Editing a minibinder for a Halosimplex winged helix-turn-helix regulator

The starting design is an 81-residue minibinder whose two helices lie against the C-terminal region of a winged helix-turn-helix transcriptional regulator from Halosimplex. Nothing here is measured: the structures and binding effects are all computed predictions.

Target sequence: MSADDEVESVATLLADDTVRCLLLATREGPLSAAEIADRCGVSETTVYRRIEDLAARDLVVEHTELDDGGHHSTYEATLDRVTVDVTDDGFEVAVERRDSMADAFTRLIEDL

Starting design: SLDEIEEAAEKYFEAQLPKYEERLEELEEELANTKSPKEARKLARQIAAVRRRMAFYEEKREEAREAAKEKRKEMEEAAKQ

This is the structural model for those sequences.
């Protein structure tokens, strides 16, 4: 993927209201598609489409839980920072992702 | 238990931070030795990214430590009642 294609891809994702809401809603921890849909005021179908778009760029982590309630998936966006430079050679983009494990320890302690 | 989570957190952060400290030293040495302005710009961006990552881990370690202190105080107060 060229740098110009990557810039366009990331910019297109961030332009979408549902994507921005999903990023913010899951920053404190993973949520189900239904929870994201409820918080963001969109259908679950829309949420799944945006999750697919994020997953294609490795910007979301899926957690699959196999508890007594059956199969259950939650999602956590990992996008933390996008840096775009305009240079003599064109656009250069860098994407930084959160470490979900590092984020989780405080939640685990507080939930005790 | 709280002790188990604290131990896991400290072990995790102790494993992560030295890797980024070592990477930072390597990048700074490369920057000092490069003659190319283009490569210097690229290295400077990588250095900045590593520093942000180190700051993130340091922040999360401190947050977990603060949370553990607060939770331990809560548990001690509950035990006195």
């Amino acid at each position: 993927m060229s740098a110009d294609d990557e810039v366009e891809s990331v910019a297109t994702l961030l332009a979408d209201d549902t994507v921005r809401c999903l990023l913010l809603a899951t920053r404190e921890g993973p949520l189900s598609a239904a929870e994201i849909a409820d918080r963001c005021g969109v259908s679950e179908t829309t949420v799944y489409r945006r999750i697919e778009d994020l997953a294609a760029r490795d910007l979301v982590v899926e957690h699959t839980e196999l508890d007594d309630g059956g199969h259950h998936s939650t999602y956590e966006a990992t996008l933390d920072r996008v840096t775009v430079d305009v240079t003599d050679d064109g656009f250069e983009v860098a994407v930084e992702r959160r470490d979900s494990m590092a984020d989780a320890f405080t939640r685990l302690i507080e939930d005790l | 238990s709280l002790d188990e989570i604290e131990e896991a957190a400290e072990k995790y952060f102790e494993a992560q931070l030295p890797k980024y400290e070592e990477r930072l030293e390597e990048l700074e040495e490369e920057l000092a030795n490069t003659k190319s302005p283009k490569e210097a710009r690229k290295l400077a961006r990588q250095i900045a990214a590593v520093r942000r990552r180190m700051a993130f881990y340091e922040e999360k370690r401190e947050e977990a430590r603060e949370a553990a202190k607060e939770k331990r105080k809560e548990m001690e107060e509950a035990a006195k009642q």

Binder helix 1 sets L2, I5, A9, Y12 and F13 against the target's largely hydrophobic final helix and tail. Binder helix 2 runs from an acidic strand surface, past the target's R97–D99 segment, to that same helix. Throughout, residues numbered 80 or above are the target's, and lower numbers are the binder's.

Variant 1. How would A9→L with Y12→W change the interaction with the target?

Result: It would likely weaken it, so both edits are dropped. In helix 1, L9 still meets target F105 and W12 keeps tyrosine's neighbours, but the hydrogen bonds from Y12 and Y57 to target D99 both vanish. Lost bonding or added bulk could be responsible, and the edits cannot be separated.

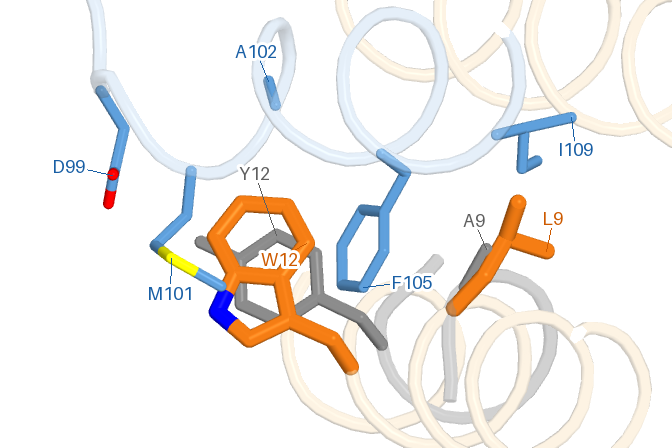
A9→L and Y12→W beside target D99, M101, A102 and F105, with old side chains gray, new ones orange and target residues blue. Only one of the repeated predictions is pictured each time, with dashes for its possible hydrogen bonds; the text follows the consensus of the predictions, so the two can differ.

Variant 2. How does K38→E compare with the best design so far?

Result: It probably matches it and is not kept. Early in helix 2, K38 forms a salt bridge with target D89, while glutamate instead sits near the like-charged D88. Tolerance of a charge reversal suggests that this outlying bridge contributes little.

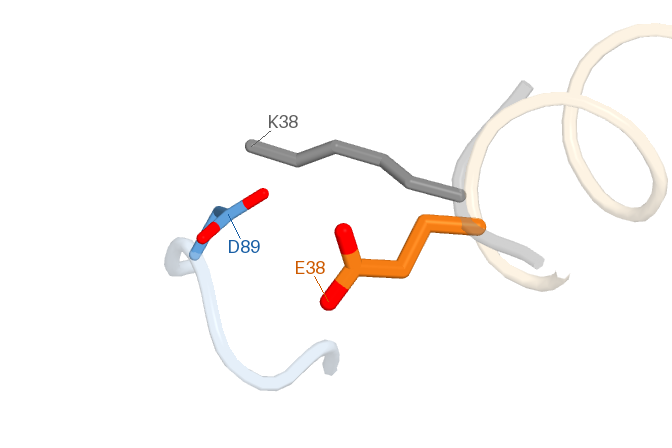
K38→E beside target D89.

Variant 3. Is E63→K with K71→H positive, negative or null for affinity?

Result: Strongly negative, most likely, and the pair is discarded. Position 63 only grazes target T106 either way. Late in helix 2, K71 lies along I109, E110 and L112 and hydrogen-bonds to the L112 backbone. The shorter histidine retains only a contact with L112, a plausible but unisolated cause.

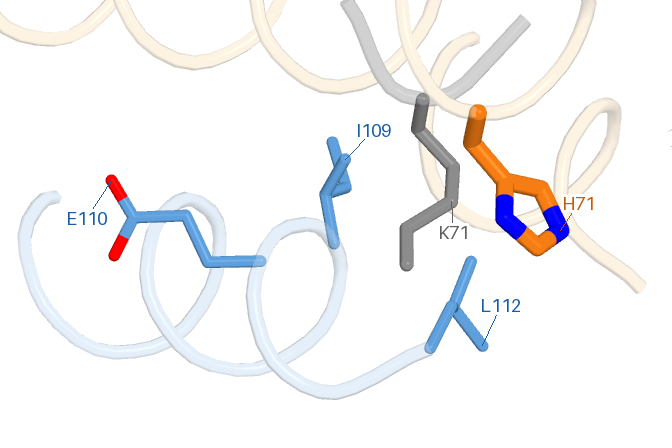
K71→H beside target I109, E110 and L112.

Variant 4. Does K38→H with A49→K help or hurt?

Result: Neither, by prediction, so neither edit stays. H38 replaces the salt bridge to target D89 with a hydrogen bond. Midway along helix 2, K49 rests against E96, which alanine scarcely reaches. The two effects may be small or may cancel.

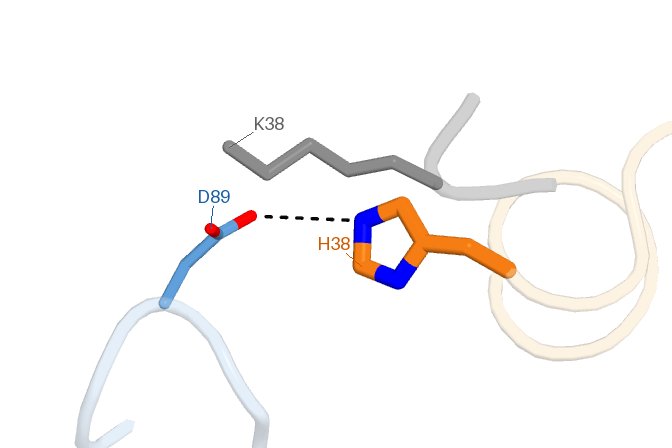
K38→H beside target D89.

Variant 5. Is the interaction likely to be reinforced by R41→M with F56→P?

Result: No, it is likely badly undermined, and both are dropped. The variant has no reliably predicted placement on the target. R41 has no stable contact beforehand, whereas F56 lies against target D99 and A102. Proline lacks a backbone NH and could distort helix 2, making it the likelier culprit.

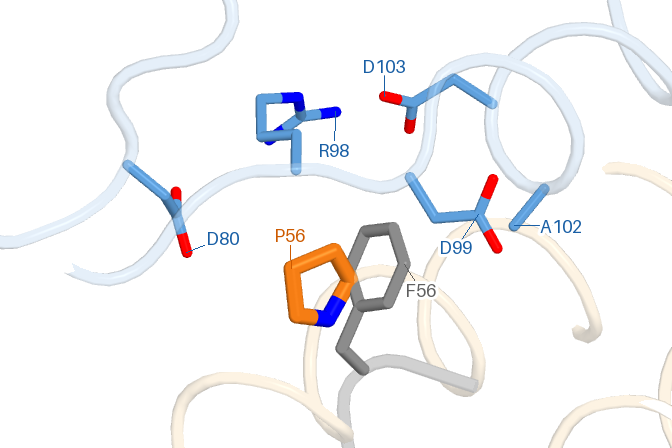
F56→P, laid onto the earlier design's pose, near target R98, D99, A102 and D103.

Variant 6. How would binding shift with R53→Y and Y57→E?

Result: It would likely weaken greatly, so the pair is rejected. Y53 preserves arginine's hydrogen bond to the target R97 backbone and adds contact with E96. E57 gives up tyrosine's bond and packing with D99 and hardly reaches A102. A carboxylate near acidic D99 may be unfavorable, though Y53 could share the blame.

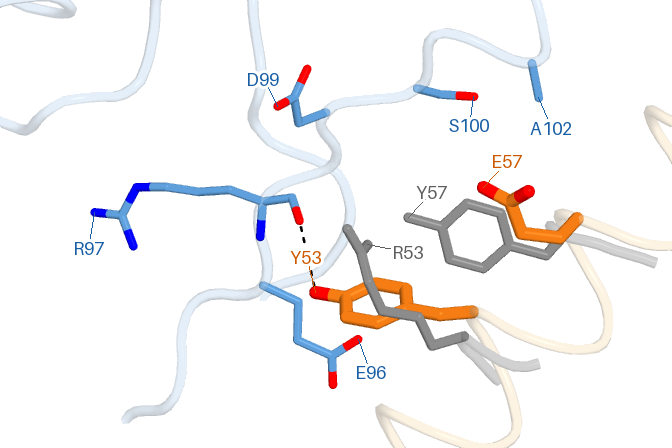
R53→Y and Y57→E near target E96, R97, D99 and A102.

Variant 7. How would Y57→M change the interaction?

Result: It likely wouldn't change it, and Y57 stays. Methionine covers target D99 and A102 without the hydrogen bond. This suggests that an uncharged side chain filling the space can do without the hydroxyl.

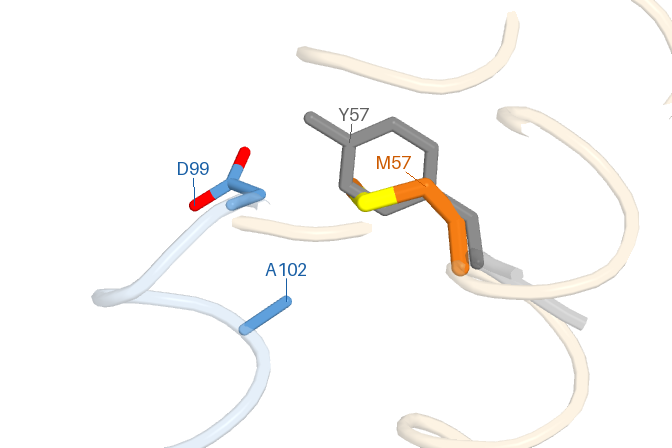
Y57→M beside target D99 and A102.

Variant 8. How does E63→R measure up against the best design so far?

Result: It probably ties and is not adopted. Both side chains merely brush target T106. A positive charge seems harmless here, pointing further toward K71→H as the trouble in variant 3.

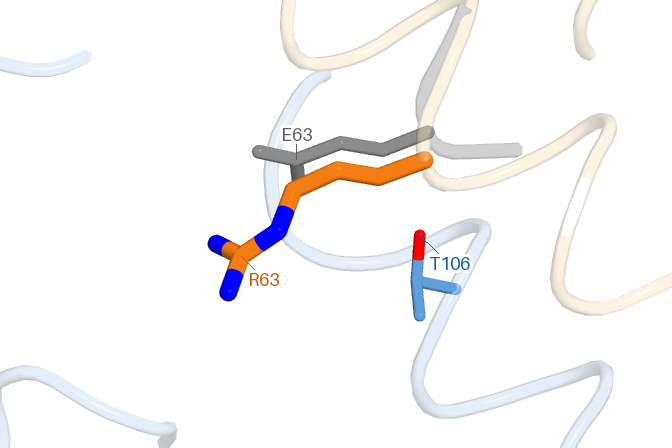
E63→R near target T106.

Variant 9. Would A64→D rate as positive, negative or null for affinity?

Result: Null, most likely, so A64 remains. Alanine hydrogen-bonds to target T106 through its backbone. Aspartate bonds to both the side chain and backbone of T106 and touches F105, while binder K60 loses contact with A102. The cost of shielding a charge from water may offset the gains.

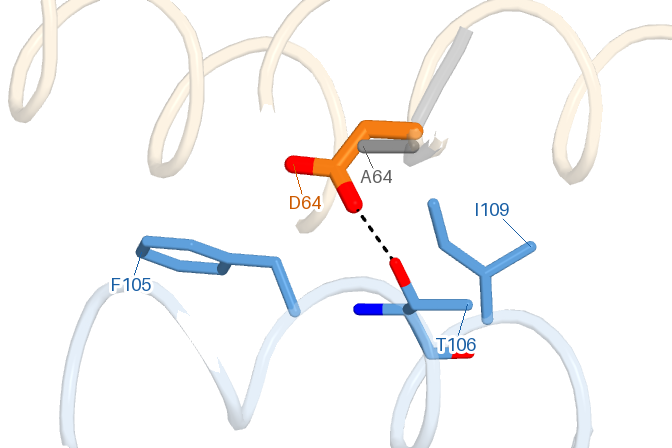
A64→D beside target F105, T106 and I109.

Variant 10. Does I5→L help or hurt?

Result: Neither, in the model, and I5 is retained. Both isomers nestle among target L108, I109 and L112, so this hydrophobic patch apparently accepts either shape.

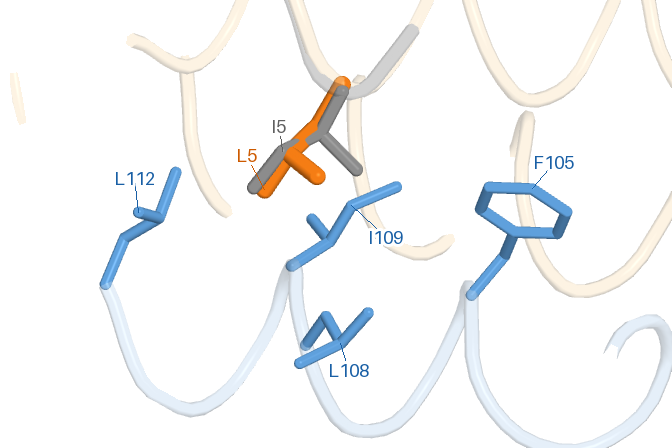
I5→L among target L108, I109 and L112.

Variant 11. Is A49→R likely to reinforce the interaction?

Result: Yes, it is likely reinforced, and this becomes the best design so far. Where alanine barely reaches target E96, arginine lies across both A94 and E96. No salt bridge appears, so broader coverage of the strand is a reasonable explanation. Lysine in variant 4, paired with another edit, reached only E96.

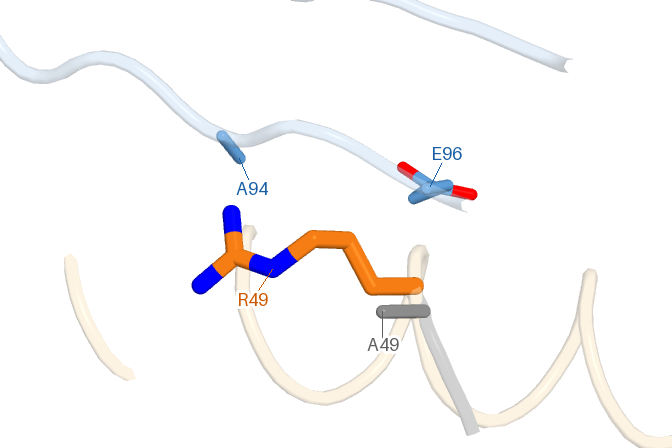
A49→R beside target A94 and E96.

Variant 12. How would binding shift if the binder, now carrying R49, took on R53→L?

Result: It would likely weaken sharply, and the edit is dropped. Leucine's side chain cannot hydrogen-bond to the target R97 backbone and finds no lasting contact. Binder Y12 and F56 also lose packing against D99, suggesting that position 53 helps seat its neighbours.

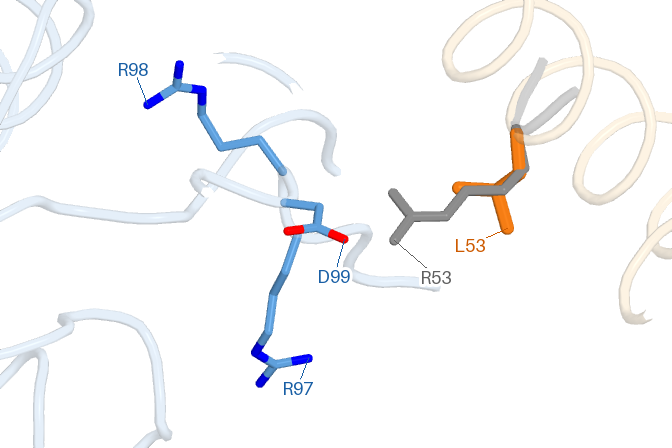
R53→L near target R97, R98 and D99.

Variant 13. How would F56→Y with K60→R change the interaction?

Result: It would probably strengthen it, and both edits join R49 in the best design so far. F56 at this stage touches target R98, D99, A102 and D103. Tyrosine keeps the R98 contact and trades the others for hydrogen bonds to the D99 backbone and D103. R60 still rests on A102 and D103, but lacks lysine's salt bridge to D103 and its close approach to positive R98. The hydroxyl plausibly suits this polar site, although neither edit is tested alone.

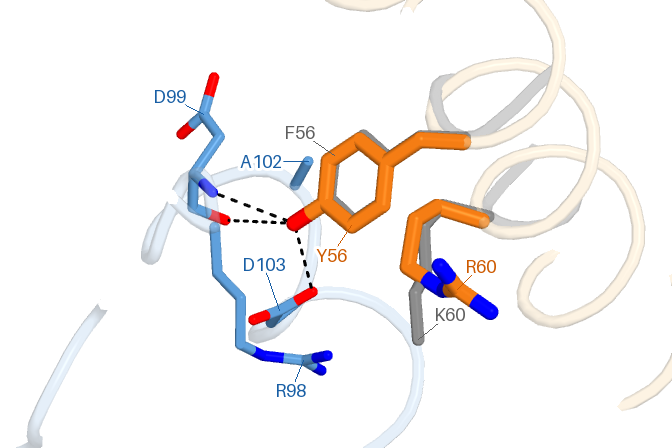
F56→Y and K60→R beside target R98, D99, A102 and D103.

Variant 14. How does Y12→H with R52→K compare with the best design so far?

Result: It probably falls far short, so neither is kept. H12 retains tyrosine's partners, including the hydrogen bond to target D99. K52 loses arginine's salt bridge to E96 and its packing against R81, yet stays near R81's positive charge. Binder R49 gains a bridge to D85, while R45, Y56 and R60 each lose a contact. Uncompensated repulsion at 52 or the smaller ring at 12 could explain the drop.

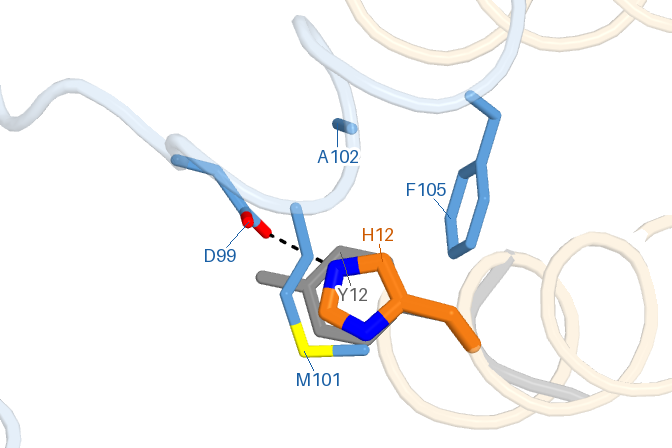
Y12→H, with the old binder laid onto the new pose, beside target D99, M101, A102 and F105.

Variant 15. Is I5→L, on the updated design, positive, negative or null for affinity?

Result: Null, most likely, and I5 stays. Leucine again meets target L108, I109 and L112. Added contacts from binder A67 to T106 and A68 to I109 bring no evident benefit.

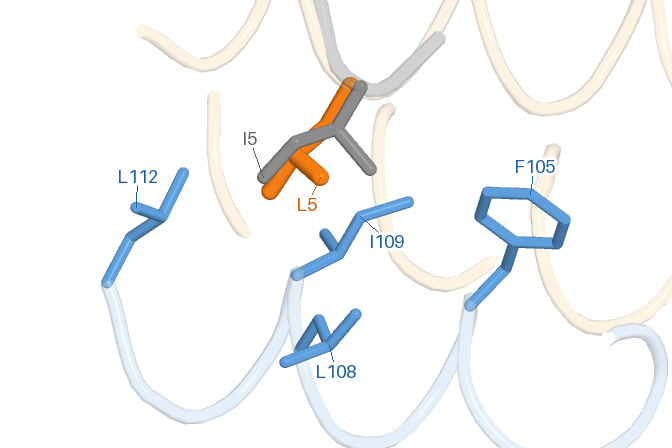
I5→L beside target F105, L108, I109 and L112.

Variant 16. Does R53→K help or hurt?

Result: It is predicted to help, and joins the best design so far. Lysine keeps the hydrogen bond to the target R97 backbone that leucine lost. Elsewhere, a salt bridge that binder R41 had by now formed with D88 disappears. These contacts do not explain the gain.

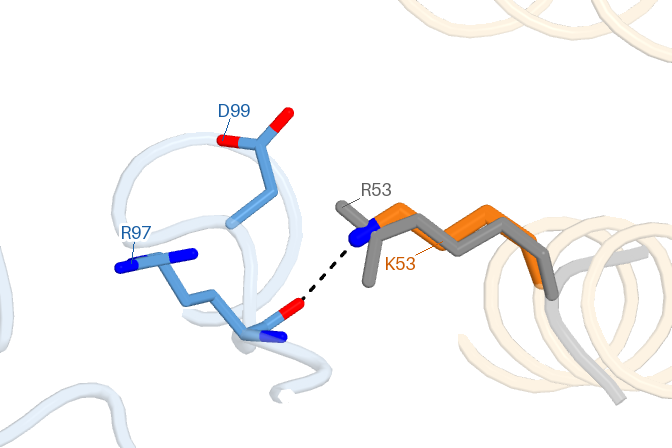
R53→K near target R97 and D99.

Variant 17. Is the interaction likely to be reinforced by K42→R?

Result: No, it is likely left as is, and K42 remains. Both residues only skim target E92 from helix 2, so the swap preserves the charge and adds no real contact.

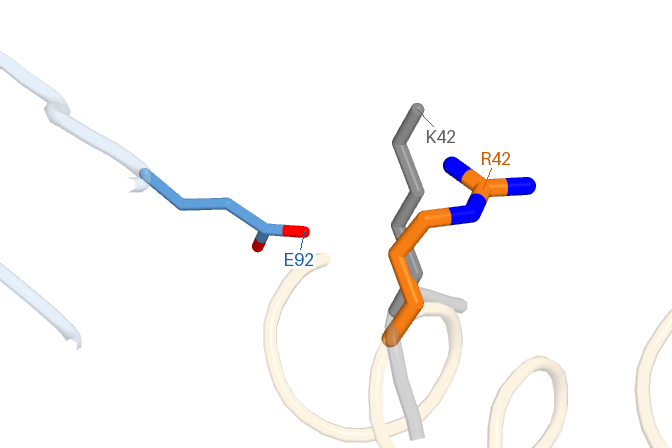
K42→R near target E92.

The best design overall carries A49→R, R53→K, F56→Y and K60→R. It is predicted to bind far better than the starting design, with a confidently modelled interface.

Final design: SLDEIEEAAEKYFEAQLPKYEERLEELEEELANTKSPKEARKLARQIARVRRKMAYYEERREEAREAAKEKRKEMEEAAKQ

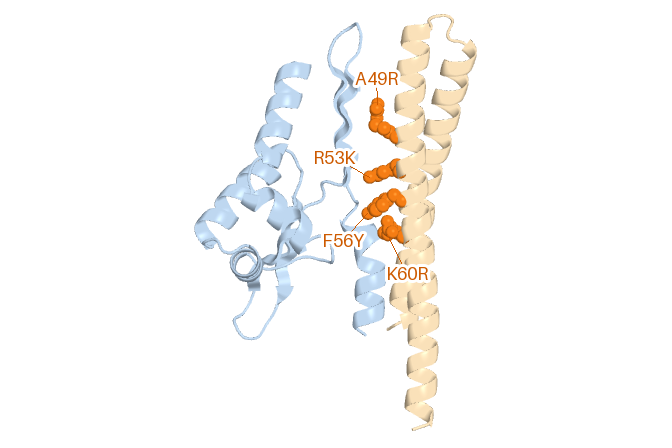
The final complex, with the target pale blue, the binder pale orange and side chains that differ from the start as orange spheres.

The predictions favor a binder that covers the target's F105, L108, I109 and L112 with hydrophobic side chains at positions 2, 5, 9 and 13. Tyrosine at 12 and a long lysine at 71 are best preserved, though their replacements come only in pairs. Against the acidic strands, the favored design places arginines at 45, 49 and 52, with R49 spanning A94 and E96.

Around target R97–D103, the predictions favor a hydrogen-bond donor at 53, lysine above all, together with the Y56 and R60 pair and an uncharged tyrosine or methionine at 57. Positions 38, 42, 63 and 64 tolerate edits without predicted gain. Avoid leucine at 53 and, on the less direct evidence of paired edits, proline at 56, an acid at 57, lysine at 52, histidine at 12 or 71, and added bulk at both 9 and 12.